Swapping side chains on a minibinder for acylphosphatase

The target is an acylphosphatase from the Halomonadaceae, a small enzyme that hydrolyses acyl phosphates. The site takes in a glycine-rich loop, the helix that follows it, a neighbouring loop of proline and serines, and some nearby strand residues.

Target sequence: MRYMQARVIGHVQGVGFRQATAQRARELDVVGYARNCDDGSVEVGMAGSDDNVTTLIDWLETGSPSSRVDQVTSEEIAPQQWSDFQTG

The starting design is a 94-residue minibinder: SPRMRLTEEEMRRVREAVDYLVLGGDAEKMAEAMAEAMAGAESEEEILHIYNVFLDAMEDKARALGVSEERIAELEEEAERFIEGYLRRFRRRQ

Here is the predicted structure of the unmutated complex.
């Protein structure tokens, strides 16, 4: 089980990004969250297999069709108690 | 540049749909506005993207107004009924 947090910078709020991320995460059996940050970025928490979390992080570089993703940074985090993937 | 950008008119219809659902609880008017927003879509990918923009805006509006997560889930159930029906009809036209 791999636990990661990413920060997504760009034109990524109000463009369906969190919803598209949630859909992709559910396809990959990744649990966690995608939430809007006050600075206009989106923070994404992820827990799943190493391969599936890596796949989701790679997908964040693309994002939703209306988004423009300028940068994705990620880091390993401590284990979390998530049961589904939520948006906020 | 985004791969798929909503026009100003599509975005206006999405915002109308959000208001009908969140402020009025009016799933029928929400569905009418969303169908208008999606009228020019040529693929399921375009339809689902417009739908995801709607969900994004709907959740933001509802949370800004202090709507409970339980109520938001109920509104999303209405939206899901709409999109399932819309996609079924779209597929038949193909």
């Amino acid at each position: 089980m791999r636990y990661m947090q990413a920060r997504v910078i760009g034109h990524v709020q109000g463009v369906g990004f969190r919803q598209a991320t949630a859909q992709r995460a559910r396809e990959l059996d990744v649990v966690g969250y995608a939430r809007n940050c006050d600075d206009g970025s989106v923070e994404v928490g992820m827990a799943g297999s190493d391969d599936n979390v890596t796949t989701l992080i790679d997908w964040l570089e693309t994002g939703s069709p209306s988004s423009r993703v300028d940068q994705v940074t990620s880091e390993e985090i401590a284990p979390q108690q998530w049961s589904d993937f939520q948006t906020g | 540049s985004p791969r798929m950008r909503l026009t100003e008119e599509e975005m206006r219809r999405v915002r109308e749909a959000v208001d009908y659902l969140v402020l009025g609880g009016d799933a029928e008017k929400m569905a009418e506005a969303m169908a208008e927003a999606m009228a020019g879509a040529e693929s399921e990918e375009e339809i689902l993207h417009i739908y995801n923009v709607f969900l994004d805006a709907m959740e933001d509006k509802a949370r800004a107004l202090g709507v409970s997560e339980e109520r938001i889930a109920e509104l999303e159930e209405e939206a899901e009924r709409f999109i399932e029906g819309y996609l079924r009809r779209f597929r038949r036209r193909q």

The binder lays its third helix across the site, while its N-terminal loop meets target P65 and S66. All structures and binding effects described here are computed, not measured.

What happens with E59→P, in the binder's third helix, where the glutamate hydrogen-bonds to target Q19 and T87? The variant ranks far lower than the starting design, which remains the current lead. No reliable binding arrangement emerges. Proline cannot make the glutamate's hydrogen bonds, and it probably distorts the helix too.

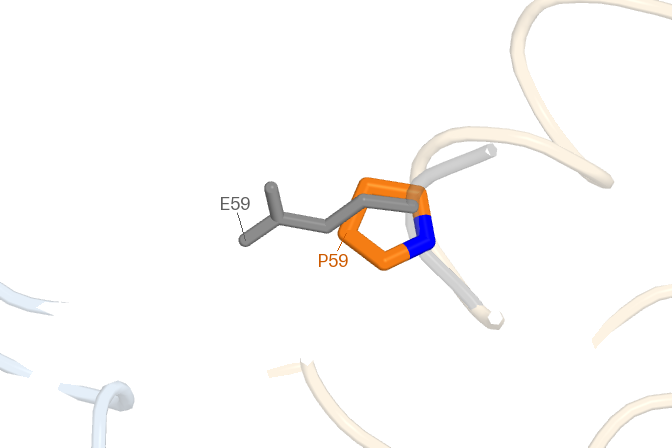
The binder's E59→P swap, with the old binder laid onto the new pose, the old side chain gray and the new one orange; target residues, blue in these close-ups, are too distant to appear here. Only one of the repeated predictions is pictured each time, with dashes for its possible hydrogen bonds; a bond that most other predictions lack is treated as absent in the text.

How about N52→F, on the same helix, where asparagine rests against target Q19 and hydrogen-bonds to Q23? This swap is predicted to be advantageous, and the variant becomes the current lead. Phenylalanine gives up the hydrogen bond but lies across target Q19, A20 and Q23. Its broad ring likely repays that loss by covering more of the target helix.

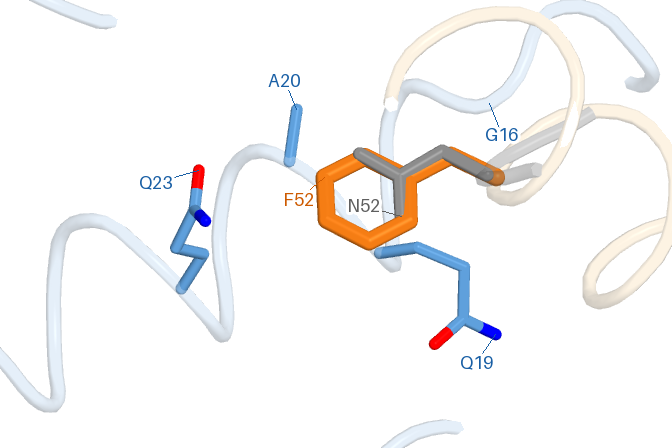
N52→F on the binder, with target G16, Q19, A20 and Q23.

Does it matter if R15→E reverses a charge in the binder's first helix, at a position with no lasting target contact? The change is predicted to be harmless but brings no gain, so R15 stays. Glutamate makes no steady contact either, which probably explains the indifference.

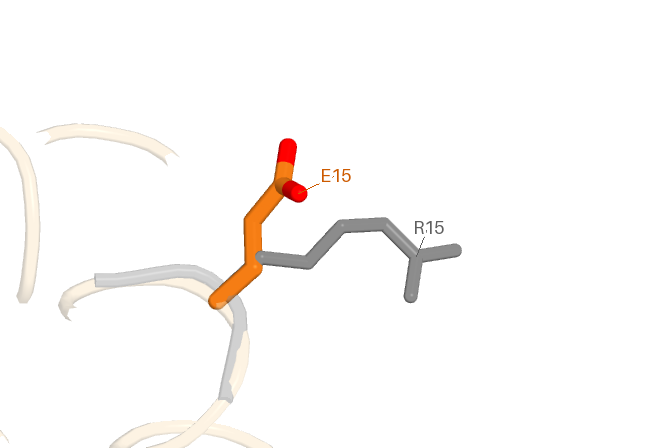
R15→E on the binder, with no target residue close enough to show.

What does P2→Q do in the binder's N-terminal loop, where proline sits against target S66? It gives a poorer predicted binder and is dropped. Glutamine finds no consistent partner, although binder R63 now touches target G88. Proline may contribute both its small contact and a stiffness that keeps the loop in place.

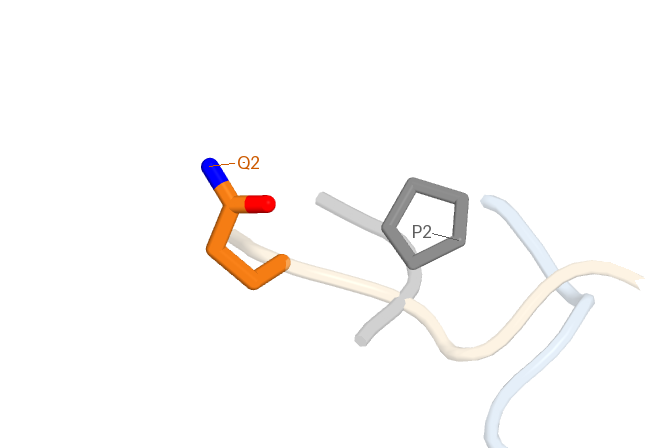
P2→Q, with the old binder overlaid on the new pose and no target residue near enough to draw.

Binder D56, in the third helix, nestles against target G16, hydrogen-bonds to its backbone and forms a salt bridge with target R18. What follows from D56→H? The variant ranks far worse than the current lead. The binder adopts another pose, with histidine against target P65. A bulky, mostly neutral ring seems a poor substitute for a compact carboxylate beside backbone amides and an arginine.

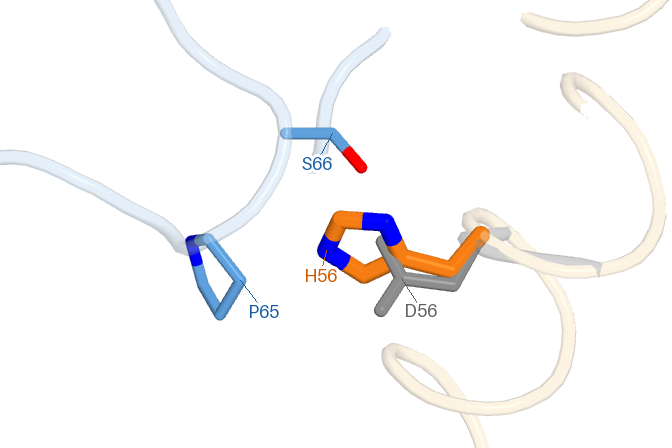
D56→H, with the old binder overlaid on the new pose, beside target P65 and S66.

And D56→N, which keeps the shape of the aspartate that engages target G16 and R18 but removes its charge? This is predicted to be severely damaging, so D56 stays. The pose again changes, and asparagine only grazes target S66. Because the two side chains are so close in size, the result suggests that the negative charge itself matters.

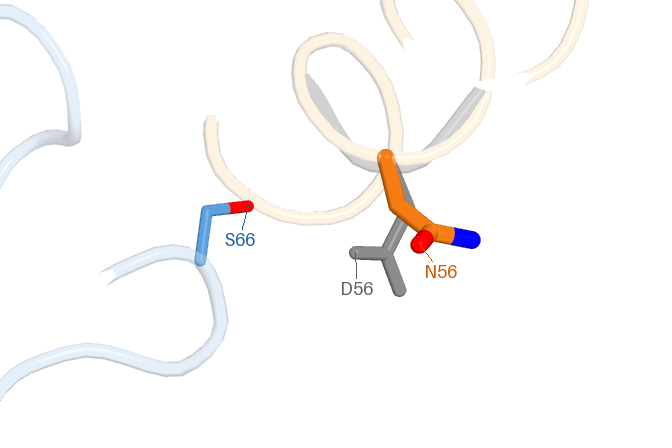
D56→N, with the old binder overlaid on the new pose, beside target S66.

What if F52→S puts a small polar group where the binder's ring covers target Q19, A20 and Q23? The variant ranks much lower and is set aside. The binder cannot be placed on the target with confidence. Serine is probably too short to supply either phenylalanine's packing or the original asparagine's hydrogen bond.

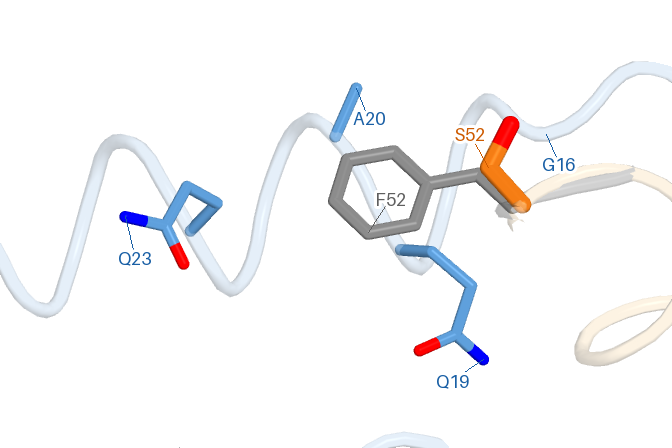
F52→S on the binder, with target G16, Q19, A20 and Q23.

How does F52→V fare, offering target Q19, A20 and Q23 a different hydrophobic group in place of the ring? It is a far poorer predicted binder than the current lead, and its docking is uncertain. Hydrophobicity alone appears insufficient: valine has little reach, and its branching near the backbone is unfavorable in helices.

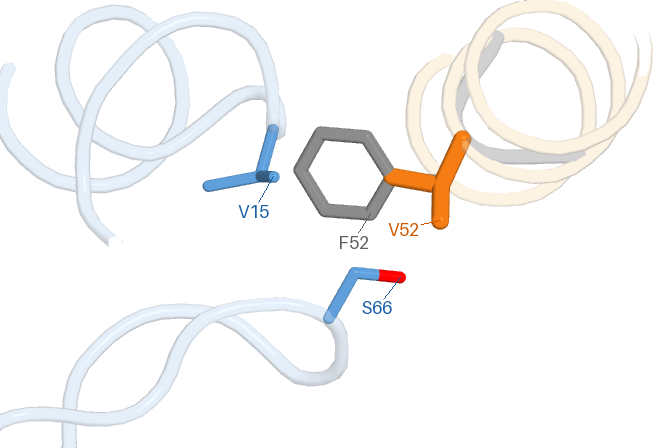
F52→V, with the old binder overlaid on the new pose, beside target V15 and S66.

What about F52→A, which trades the same ring on target Q19, A20 and Q23 for a methyl group? The swap is predicted to be very harmful, and F52 is retained. Alanine merely brushes target G16 and Q19. Since it suits a helix well, lost contact surface is the likelier cause.

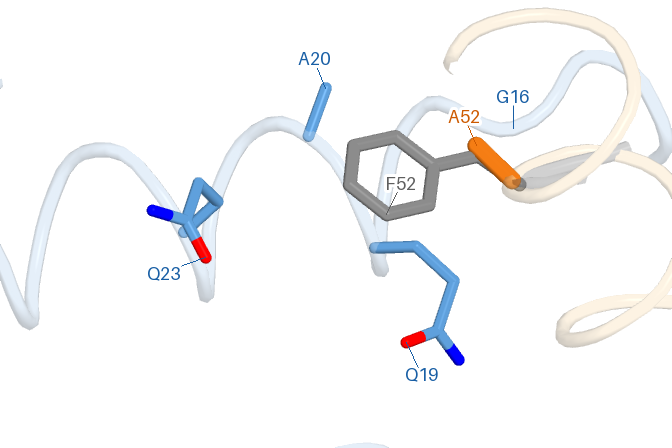
F52→A on the binder, with target G16, Q19, A20 and Q23.

What comes of E59→V, replacing the binder's hydrogen-bonding partner for target Q19 and T87 with a nonpolar residue? The variant ranks far worse and is discarded. No dependable pose is found. Valine keeps the backbone NH that proline lacks, so the missing side-chain hydrogen bonds are a plausible cause common to both.

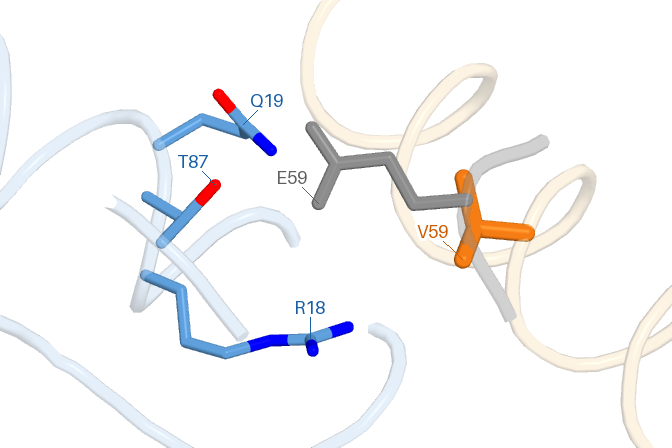
E59→V on the binder, with target R18, Q19 and T87.

Does E10→Q make a difference, neutralizing a residue in the binder's first helix that has no steady contact with the target? The variant ranks higher and becomes the current lead, carrying Q10 alongside F52. Glutamine has no lasting target contact either, so the contacts do not explain the gain.

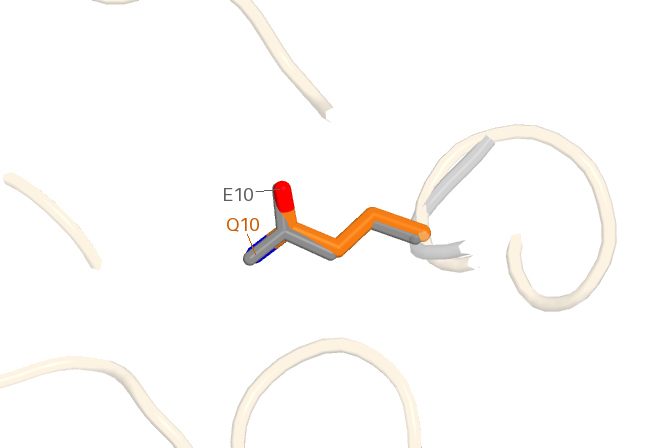
E10→Q on the binder, with no target residue close enough to show.

In the current lead, binder D56 sits against target G16, hydrogen-bonds to the backbone of V15 and G16, and meets R18 through both a salt bridge and a backbone hydrogen bond. What is the effect of D56→T? The variant ranks far lower, and aspartate is kept. The binder shifts to a different pose in which threonine scarcely reaches target S66. As with histidine and asparagine, a polar group without a negative charge seems unable to anchor the helix here.

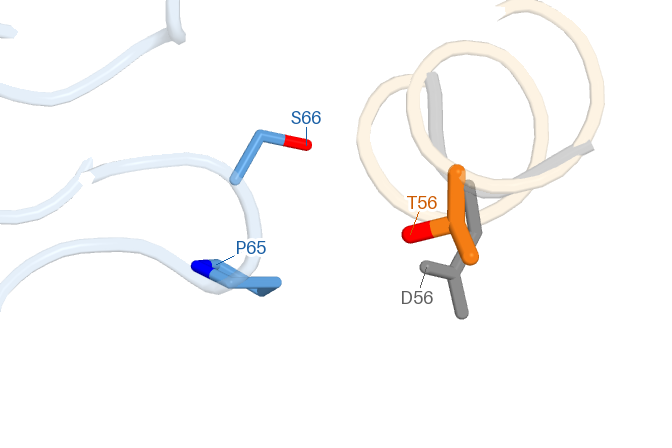
D56→T, with the old binder overlaid on the new pose, beside target P65 and S66.

With Q10 in place, what does F52→N do, restoring asparagine where the ring spans target Q19, A20 and Q23? The reversal ranks worse, so F52 stays. Asparagine again touches Q19 and hydrogen-bonds to Q23, while binder D56 loses a backbone hydrogen bond with target R18. The drop is milder than with serine, valine or alanine, perhaps because the bond to Q23 partly makes up for the ring.

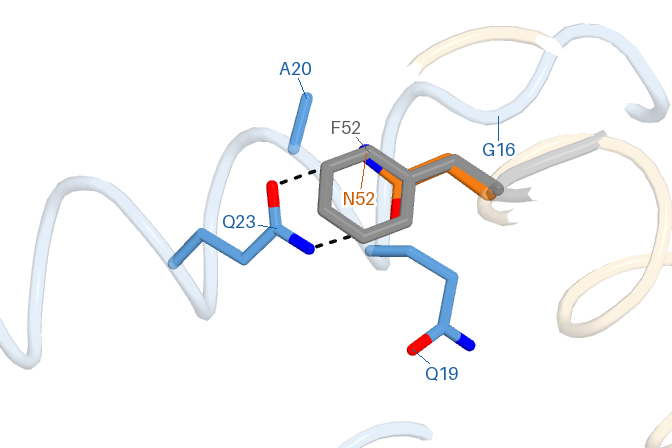
F52→N on the binder, with target G16, Q19, A20 and Q23.

How does the binder respond to E59→N, a shorter, uncharged polar residue where glutamate bonds to target Q19 and T87? It becomes a much poorer predicted binder, so E59 remains. Asparagine makes only glancing contact with Q19, and both hydrogen bonds are gone. Glutamate's reach, its charge or both probably matter, but this swap cannot separate them.

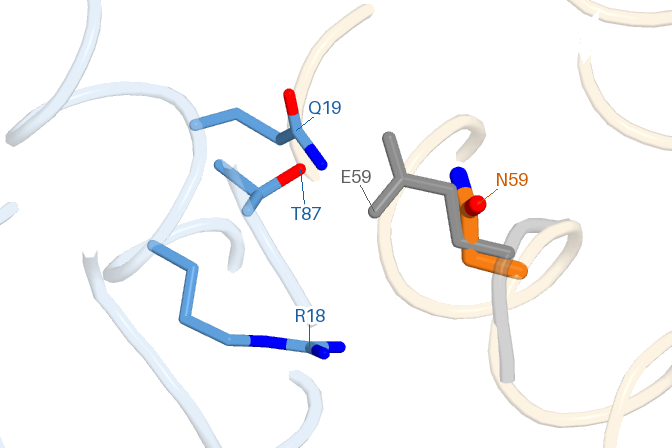
E59→N on the binder, with target R18, Q19 and T87.

What if F52→R replaces the ring on target Q19, A20 and Q23 with a long, positively charged side chain? This is predicted to be highly damaging, and the current lead stands. The variant has no well-defined position on the target. Size alone seems not to be enough: a flexible, charged chain probably cannot cover this patch as a flat nonpolar ring does.

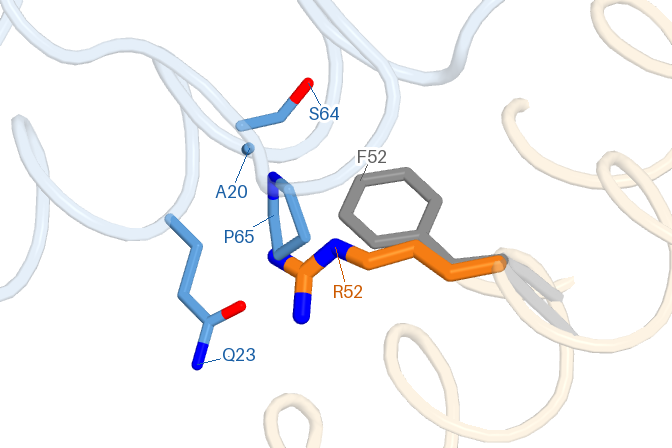
F52→R, with the old binder overlaid on the new pose, beside target A20, Q23, S64 and P65.

What does G24→E do, adding an acidic side chain in the binder's first helix where glycine has no regular target partner? The variant ranks about level with the current lead, and G24 is retained. Glutamate likewise stays out of steady contact, so the position probably has room for it without disturbing the interface.

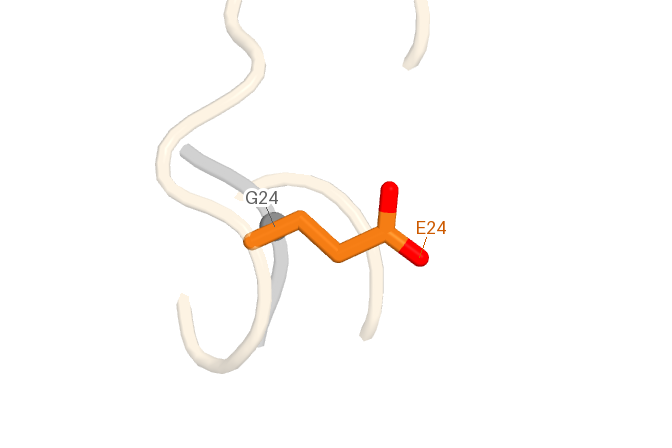
G24→E on the binder, with no target residue close enough to show.

Binder H49, in the third helix, leans on target P65 and S66 and hydrogen-bonds to S66. How does H49→N turn out? The swap is predicted to be helpful, and N49 joins Q10 and F52 in the current lead. Asparagine keeps the contact with P65 and the hydrogen bond to S66. Elsewhere, binder E45 now meets target P65, F52 reaches target G16, and D56 gains a hydrogen bond to target Q19 while losing its backbone hydrogen bond with R18. The smaller side chain may let the helix settle more closely onto the site.

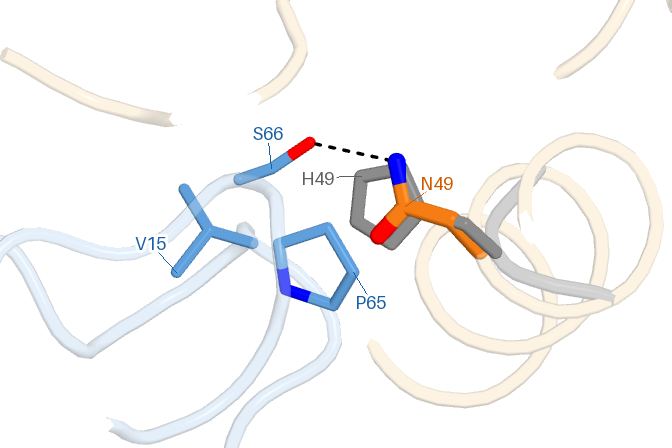
H49→N on the binder, with target V15, P65 and S66.

What about L55→S, in the binder's third helix, where leucine lies against target Q19? It is predicted to be tolerated, with no clear gain, so L55 stays. Serine still touches Q19. Binder D56 now contacts target G14 and hydrogen-bonds to its backbone, and it rests against Q19 instead of bonding to it. Leucine's bulk appears dispensable, though these adjustments may offset its loss.

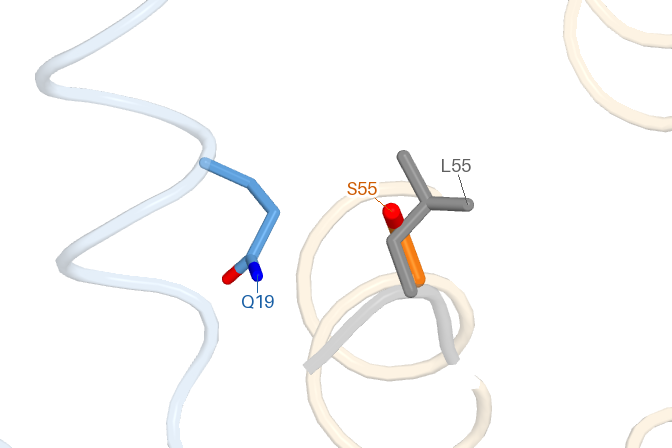
L55→S on the binder, with target Q19.

The best design overall carries E10→Q, H49→N and N52→F. It ranks far higher than the starting design, and its interface is predicted with confidence.

Final sequence: SPRMRLTEEQMRRVREAVDYLVLGGDAEKMAEAMAEAMAGAESEEEILNIYFVFLDAMEDKARALGVSEERIAELEEEAERFIEGYLRRFRRRQ

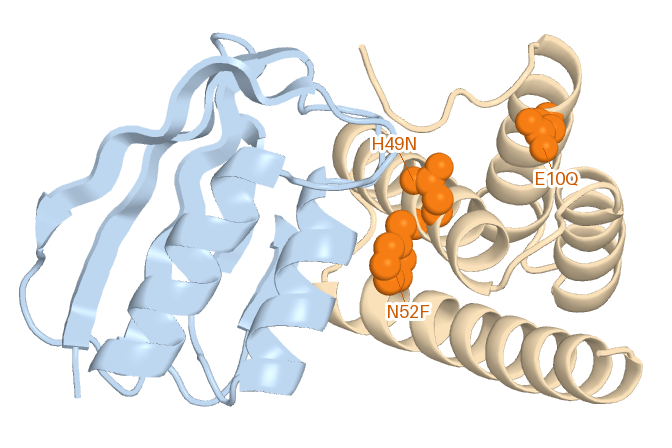
The final complex, with the target pale blue, the binder pale orange and the side chains changed by E10→Q, H49→N and N52→F as orange spheres.

Against this target, the predictions favor a binder helix that presents two acidic residues and an aromatic ring. Position 56 calls for aspartate, which meets the backbone around target G16 and pairs with R18. Position 59 calls for glutamate, which reaches target Q19 and T87. At position 52, phenylalanine is the best residue tried, covering target G16, Q19, A20 and Q23. Beside target P65 and S66, asparagine is preferred to histidine at binder position 49, and proline to glutamine at position 2.

The swaps to avoid, by these predictions, are those that remove the carboxylate at 56 or 59, or put a small or positively charged residue at 52. Binder positions 15, 24 and 55 each accept the one swap tried, while glutamine at 10 is favored for reasons the contacts do not reveal.